The target was a membrane protein from Alphaproteobacteria, possibly a single domain of it.

Target sequence: MVAHGNQRNKWRREAFIEAYGPGRFTIGDRVINGALLVLPDRWIPLDVAKFDHLDEDILTAIKPLMDGLDILLIGTGASMALIPGYVREWALAAHMSMDPMDSGAAARTFNVLLSEERRVAALLFPV

Starting nanobody (VHH), numbered sequentially like the target: QVQLQESGGGLVQAGGSLRLSCAASGNTFGLIMMGWYRQAPGKEREFVAAITIVGDTNYADSVKGRFTISRDNAKNTVYLQMNSLKPEDTAVYYCASGGQSYWGQGTQVTVSS

Backbone model:
């Protein structure tokens, strides 16, 4: 049985982060304003746009989407921000490797990991 | 689980240089970002530098231009080249994963005037 979402290169173009700039990201041929969660096969917009507005309710809402994934990149905006303790505890409880970085670094890293068929998501806050 | 082992600390005179190493072992498959933190006696642990698996770097303002982080992905090893050292750089330096779930034991760096 072949796991959905891990087909070779089937999902790259639709999930590939093509560009990023102030307030927005380009995924495939779409421009998305605000923050988003990027999965190997799709993306989901968030109601908040700034990293410091991340909270436990958002983490609870995205937890079911992490099933089958190993790595969460967190793009904290223009510069790398400190990760609050509740986020680290959530990632540990979800058995995920979680790494914060600026959003440009997160986008570049996500694309590389996706091309290597890694089970990765990126939680991206715009610059 | 991941084990991180620092090396390269020691005593050095102000203006001198040291190179720290951090070797990762165990399940290193998910080590996407690695970094260095430091803690001086009586102070909070503070961020020094970090590097992603694709080579993107980030530095604390206090070390920009003096410290350089690098990594060898084939060896699962991260390096911190510390130049123009100052007495205020004296601390225990810790290697850590980007999410701070894994820490090394620390290596002492002492910069004498």
């Amino acid at each position: 049985m072949v796991a959905h979402g891990n087909q070779r290169n089937k999902w790259r173009r639709e999930a590939f982060i093509e560009a990023y700039g102030p307030g927005r990201f380009t995924i495939g041929d779409r421009v998305i304003n605000g923050a988003l969660l990027v999965l190997p096969d799709r993306w989901i917009p968030l109601d908040v746009a700034k990293f410091d507005h991340l909270d436990e309710d958002i983490l609870t809402a995205i937890k079911p989407l992490m099933d089958g994934l190993d790595i969460l990149l967190i793009g904290t905006g223009a510069s790398m921000a400190l990760i609050p303790g509740y986020v680290r505890e959530w990632a540990l409880a979800a058995h995920m490797s979680m790494d914060p970085m600026d959003s440009g670094a997160a986008a570049r890293t996500f694309n590389v990991l996706l091309s290597e068929e890694r089970r990765v998501a990126a939680l991206l806050f715009p610059v | 689980q991941v084990q991180l082992q620092e090396s390269g600390g020691g005593l050095v005179q102000a203006g001198g240089s040291l190179r720290l190493s951090c070797a990762a072992s165990g399940n290193t498959f998910g080590l996407i970002m690695m970094g260095w933190y430091r803690q001086a006696p009586g102070k909070e642990r503070e961020f020094v530098a970090a590097i992603t698996i694709v080579g993107d770097t980030n530095y604390a303002d206090s070390v920009k231009g003096r410290f350089t982080i690098s990594r060898d992905n084939a060896k699962n090893t991260v390096y911190l080249q510390m130049n123009s050292l100052k007495p205020e750089d004296t601390a225990v330096y810790y290697c850590a994963s980007g999410g701070q779930s894994y820490w090394g034991q620390g290596t002492q760096v002492t910069v004498s005037s």

All structures and binding outcomes here were computed, and none was measured.

## Mutant 1: N58W and Q100G

The predicted outcome for N58W with Q100G, relative to the starting nanobody, was a gain. In CDR2, Asn58 had only grazed target Met80. Trp58 lay against target Met80, Met101 and Ala105 and hydrogen-bonded to Asp102, a plausible fit for a broad ring with a polar NH. In CDR3, Gly100 gave up most of Gln100's contact with target Arg88, and binder Asp56 also lost contact with target Ala105. The tryptophan seemed the likelier contributor, but neither mutation was tested alone. This mutant became the parent, the design on which further mutations were made.

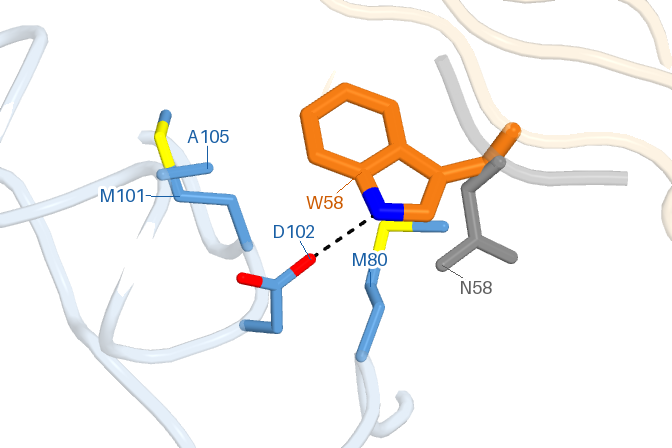
N58W near target Met80, Met101, Asp102 and Ala105, with the old side chain gray, the new one orange and target residues blue. Here and below, any dashes link polar atoms that lie close in one sampled model; the text follows the consensus of the predictions, so the two can differ.

## Mutant 2: G98R

When G98R was made in the parent, predicted binding went down sharply. Gly98 in CDR3 had hydrogen-bonded through its backbone to Asp99 on a target strand. With arginine there, the nanobody could not be placed reliably. Although arginine can pair with aspartate, such a close backbone approach may have left no room for it.

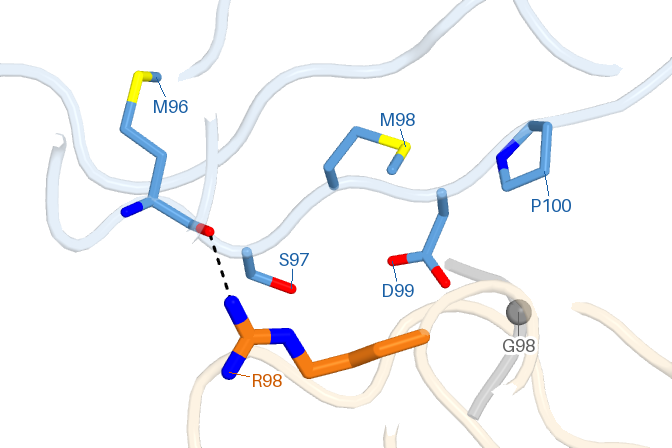
G98R beside the target stretch from Met96 to Pro100.

## Mutant 3: G30K

Given G30K, the nanobody was expected to bind about as well as the parent. Lys30 in CDR1 kept the glycine's backbone hydrogen bond to target Ser97 and rested against that residue too, while binder Gly98 lost its bond to target Asp99. The position evidently had room for a side chain, but the lysine formed no salt bridge and was not retained.

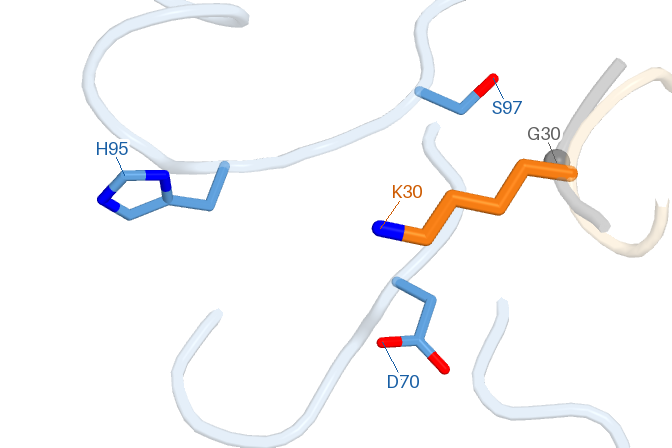
G30K with target Asp70, His95 and Ser97.

## Mutant 4: W58K and S101T

Following W58K and S101T, modelled binding was much weaker. Lys58 kept only the contact with target Met80, losing Met101, Ala105 and the hydrogen bond to Asp102. In CDR3, Ser101 had sat against target Arg88 and Leu92, whereas Thr101 just brushed Leu92. Binder Gly98 and Gly99 lost their backbone bonds, although Val54 gained contact with target Thr109. A thin, charged chain probably covered the methionines poorly, but the threonine may have shared the blame.

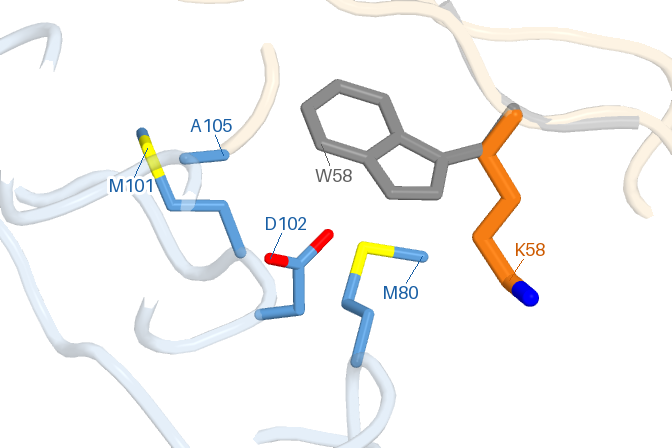
W58K with target Met80, Met101, Asp102 and Ala105.

## Mutant 5: I32F

Against the parent, the computed result for I32F was a large loss. Ile32 in CDR1 had nestled among target Ile71, Leu73, Asp99 and Leu113, a mostly hydrophobic site between strands and a helix. The mutant gave no trustworthy model of the complex. Phenylalanine preserved the hydrophobic character, so its larger, rigid ring was the likely problem.

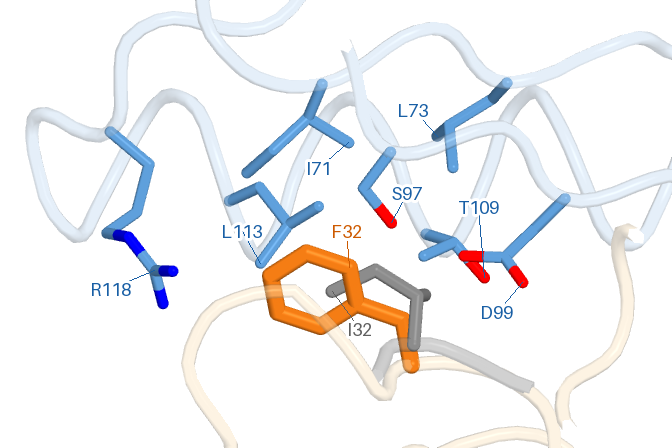
I32F among target residues including Ile71, Leu73, Asp99 and Leu113.

## Mutant 6: G30N

With G30N, predicted binding went up. Asn30 preserved the backbone hydrogen bond to target Ser97, added contact with Ile71 and hydrogen-bonded to Arg118. A short, neutral amide appeared to suit a spot bordered by both a hydrophobic side chain and a charged one. This mutant became the parent, carrying G30N, N58W and Q100G.

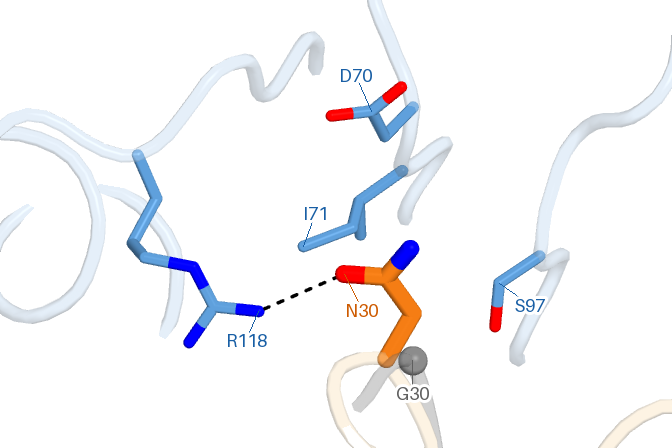
G30N with target Asp70, Ile71, Ser97 and Arg118.

## Mutant 7: S101E

The nanobody bearing S101E was predicted to bind essentially no differently. In this parent, Ser101 only skimmed target Arg88 and Leu92. Glu101 leaned on Leu92 and hydrogen-bonded to the backbone of target Met98, and binder Met33 picked up target Pro100. These additions brought no net benefit, perhaps because a long, charged side chain pays to be ordered and stripped of water. Ser101 stayed.

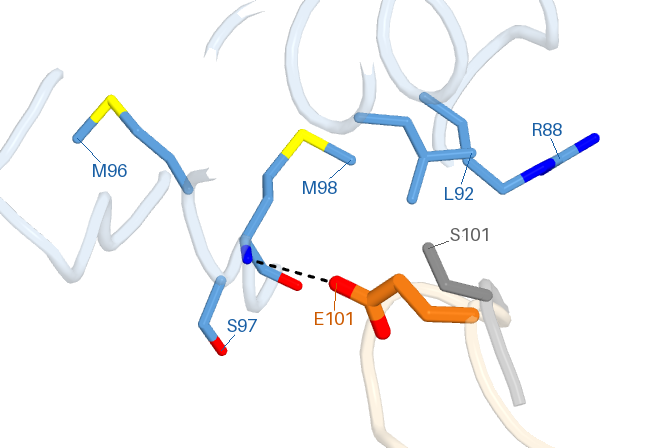
S101E near target Arg88, Leu92 and Met96 to Met98.

## Mutant 8: N30R and S101V

After N30R and S101V, the nanobody bound more weakly in the prediction. Arg30 kept the backbone bond to target Ser97, lay against that residue and hydrogen-bonded to the backbone of His95, but it gave up the asparagine's contacts with Ile71 and Arg118. Binder Val101 made firmer contact with target Leu92 than serine had. Losing the asparagine's contacts was a plausible cause, though the mutations were not separated.

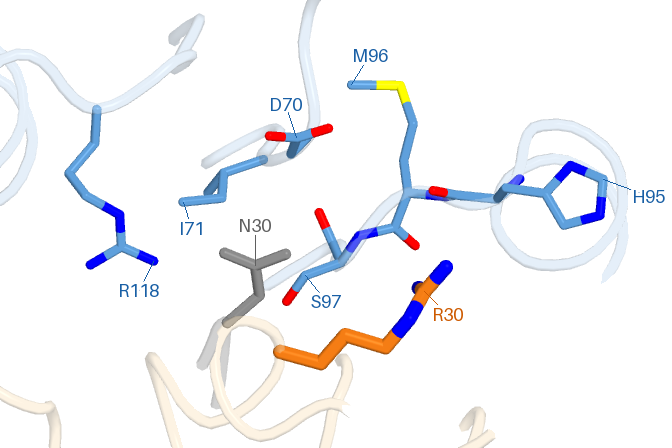
N30R among target residues including Ile71, His95, Ser97 and Arg118.

## Mutant 9: N30D and S101N

For N30D with S101N, the modelled outcome was a large loss from the parent. Asp30 formed a salt bridge with target Arg118 and held on to Ser97, but no longer contacted Ile71. Binder Asn101, like serine, scarcely reached target Arg88 and Leu92. The contacts did not explain so large a drop. Repulsion from nearby target Asp70 was one possibility, but an effect of S101N could not be excluded.

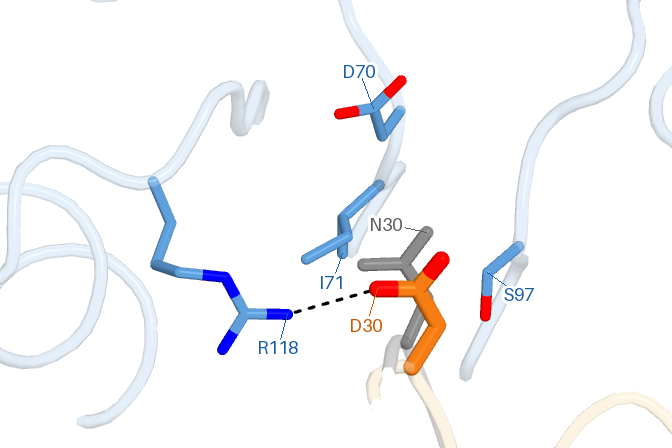
N30D with target Asp70, Ile71, Ser97 and Arg118.

## Mutant 10: I32R

On introducing I32R, computed binding fell steeply. Ile32 had rested against target Ile71 and Leu113, and the arginine mutant had no dependable bound arrangement. Burying a long, charged side chain among these hydrophobic residues was probably too costly, even with target Asp99 nearby.

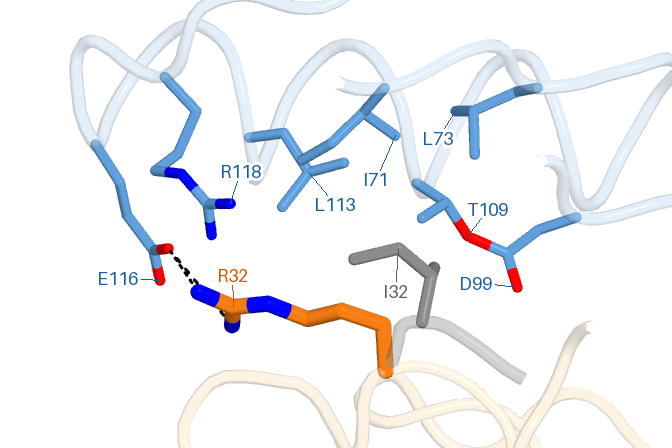
I32R among target residues including Ile71, Leu73, Asp99, Leu113 and Glu116.

## Mutant 11: I32L

Given I32L, the nanobody was expected to bind far worse. Leu32 met target Ile71 and Leu113 just as isoleucine had, so the contacts offered no explanation. The two residues match in size, but isoleucine branches closer to the backbone. That shape may have mattered for the fit or for the conformation of CDR1.

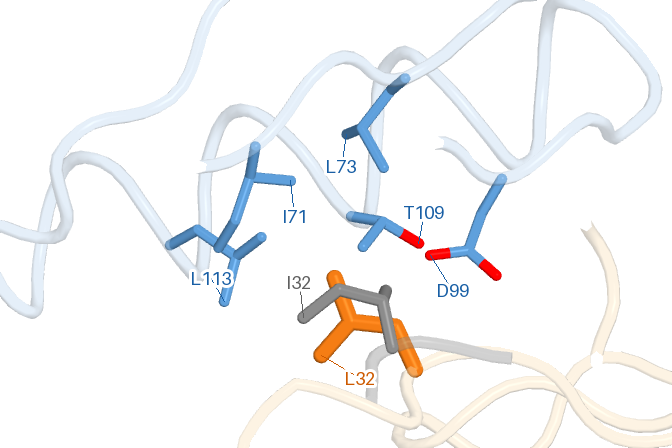
I32L with target Ile71, Leu73, Asp99, Thr109 and Leu113.

## Mutant 12: G99A and S101T

Following G99A and S101T, predicted binding was weaker. Gly99 in CDR3 had made a backbone-to-backbone hydrogen bond with target Met98. Ala99 lost it and made only glancing contact with target Arg88, Met98 and Pro100, while binder Thr101 lightly touched target Leu92. Even a methyl group may have kept the two backbones apart, although the threonine's share was unknown.

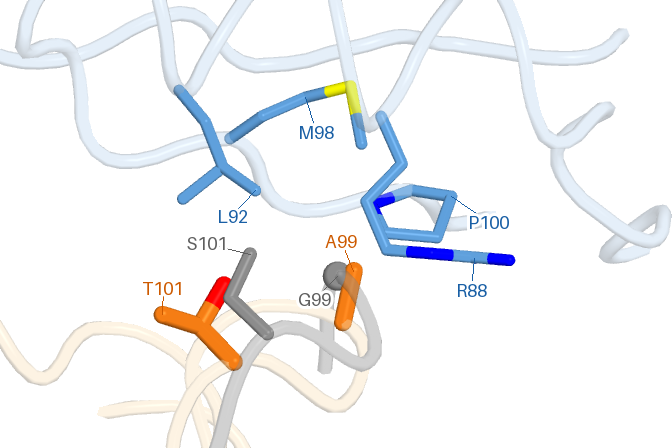
G99A and S101T with target Arg88, Leu92, Met98 and Pro100.

## Mutant 13: G99V

Compared with the parent, G99V came out as a large predicted loss. Val99 pressed against target Ile83, Arg88 and Pro100, but the backbone bond to Met98 was again missing. With no second mutation involved, this suggested that the close approach or flexibility allowed by glycine was worth more than added side-chain contact.

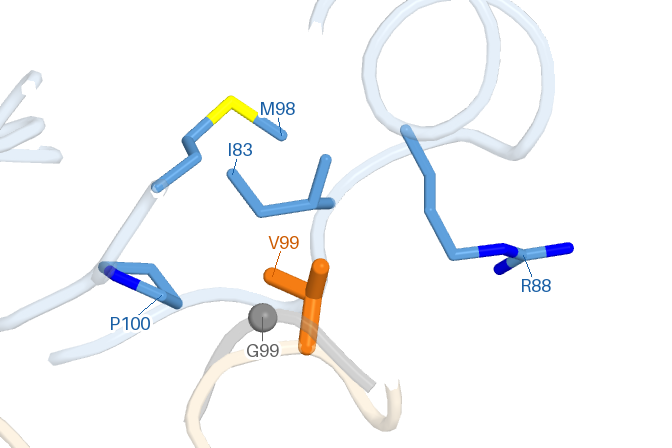
G99V with target Ile83, Arg88, Met98 and Pro100.

## Mutant 14: I32K

When I32K was made, modelled binding dropped heavily. In place of isoleucine's contacts with target Ile71 and Leu113, the prediction offered no credible complex. Lysine is slimmer than arginine and fared similarly, consistent with a site that disfavored a buried charge as well as a poorly matched shape.

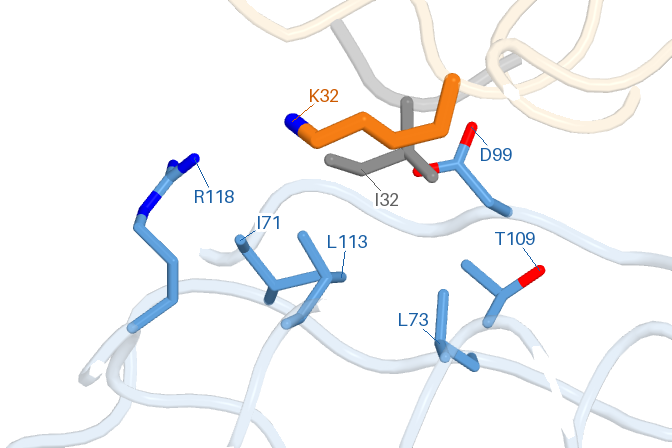
I32K among target residues including Ile71, Leu73, Asp99 and Leu113.

## Mutant 15: F29L and S101K

With F29L and S101K, the nanobody was predicted to bind worse. Leu29 in CDR1 kept both of the phenylalanine's interactions with target Arg118, a backbone hydrogen bond and side-chain packing. Binder Lys101 settled against target Leu92, where serine had made little contact. Nothing in these contacts accounted for the decline. The lysine's charge near target Arg88 may have contributed, but either mutation could have been responsible.

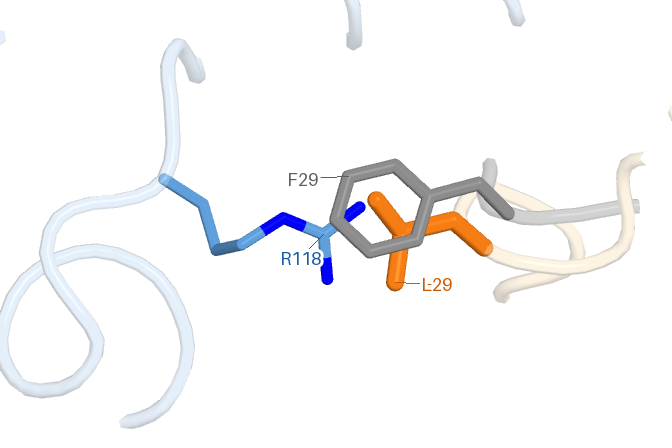
F29L beside target Arg118.

## Mutant 16: F29I

Following F29I, computed binding was stronger. Ile29 retained the backbone bond and packing with target Arg118, so the aromatic ring appeared dispensable. The new contact arose in CDR3, where binder Gly99 gained a backbone hydrogen bond to target Asp99. The branched side chain may have subtly changed how the loops sat, though the local contacts did not show how. This mutant became the parent, adding F29I to the earlier three mutations.

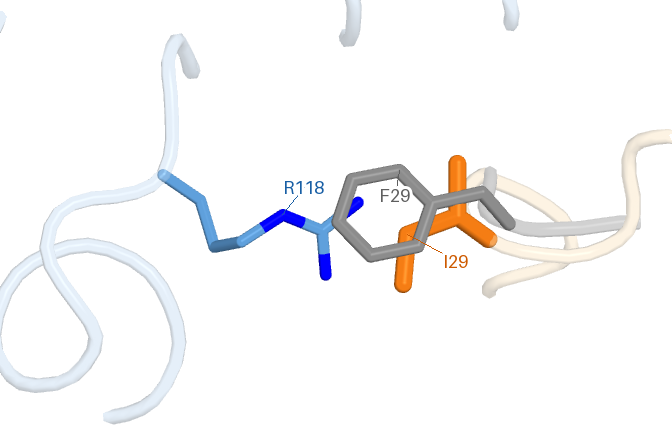
F29I beside target Arg118.

## Mutant 17: I32P

The predicted outcome for I32P, set against the new parent, was a loss. Pro32 kept isoleucine's contacts with target Ile71, Leu73 and Leu113 and added Asp99. Its neighbors suffered, however: binder Ile29 lost its packing with target Arg118, and Asn30 lost both its contact with target Ile71 and its backbone bond to Ser97. The compact ring seemed to fit the site while distorting CDR1.

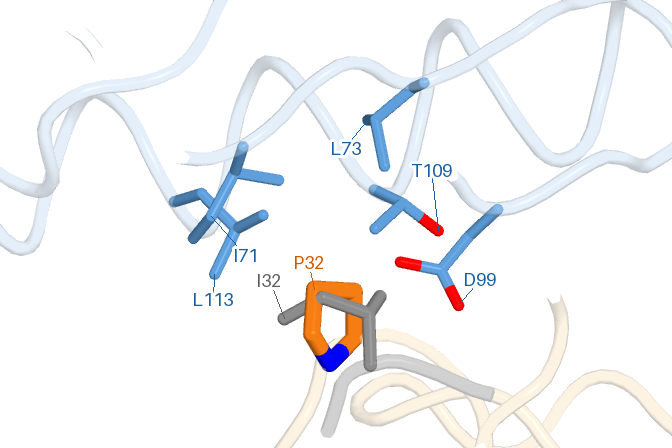
I32P with target Ile71, Leu73, Asp99, Thr109 and Leu113.

## Mutant 18: I32A

With I32A, expected binding went down a long way. Ala32 no longer reached target Ile71 and was only in faint contact with Leu73, Asp99, Thr109 and Leu113. Binder Met33 also lost target Met80, and binder Gly98 lost its bond to target Asp99. A methyl group probably left the site underfilled and loosened the surrounding interface.

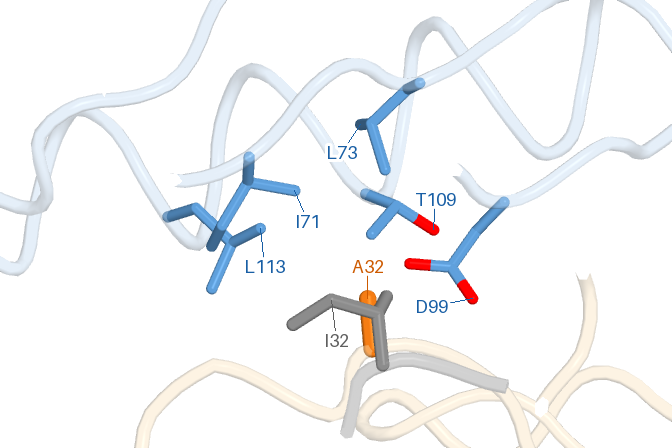
I32A with target Ile71, Leu73, Asp99, Thr109 and Leu113.

## Mutant 19: I32W

Given I32W, the nanobody was predicted to bind much worse. Where isoleucine had fitted against target Ile71, Leu73 and Leu113, tryptophan yielded no convincing placement of the binder. As with phenylalanine, the ring system was presumably too bulky, and Ile32 was kept.

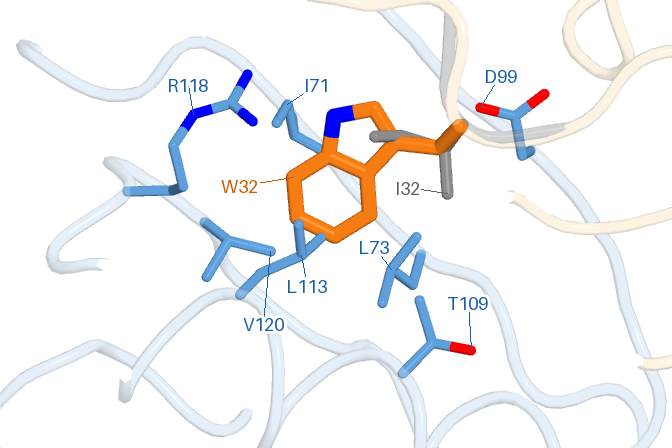
The I32W mutant laid onto the parent's pose, among target residues including Ile71, Leu73, Leu113 and Val120.

## The best design and the target's preferences

Mutant 16, carrying F29I, G30N, N58W and Q100G, was the best overall. Its interface was modelled with confidence, and its predicted binding was far better than that of the starting nanobody.

Final sequence: QVQLQESGGGLVQAGGSLRLSCAASGNTINLIMMGWYRQAPGKEREFVAAITIVGDTWYADSVKGRFTISRDNAKNTVYLQMNSLKPEDTAVYYCASGGGSYWGQGTQVTVSS

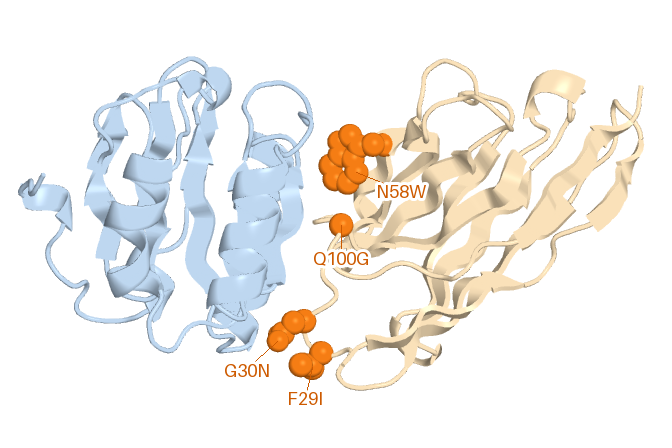
The whole final complex, with the target pale blue, the binder pale orange and the side chains that differ from the start as orange spheres.

In CDR1, the predictions favored isoleucine at position 32, against target Ile71, Leu73 and Leu113. Every replacement tried was worse, even leucine. They also favored Ile29 beside target Arg118, and a neutral Asn30 linking target Ile71, Ser97 and Arg118.

The hydrophobic patch at target Met80 and Met101 was best served by designs with Trp58, which also hydrogen-bonded to target Asp102, although that residue was never changed alone. Binder Met33, Thr52 and framework Phe47 shared this patch. Binder Val54 met target Val112, and binder Asp56 formed a salt bridge with target Arg108. These five positions were never varied, so their ideal side chains remained unknown.

In CDR3, the predictions favored glycine at binder positions 98 and 99, bonding through the backbone to the target strand at Met98 and Asp99. Gly100 was carried along without a separate test, and no mutant that replaced Ser101 improved on its parent.

The predictions argued against any change of size, shape or charge tried at binder position 32, against adding side chains at 98 or 99, and, less certainly, against trading Asn30 or Trp58 for a charged residue. They favored a close hydrophobic fit with the backbone hydrogen bonds intact, and extra contacts or a new salt bridge did not by themselves ensure a gain.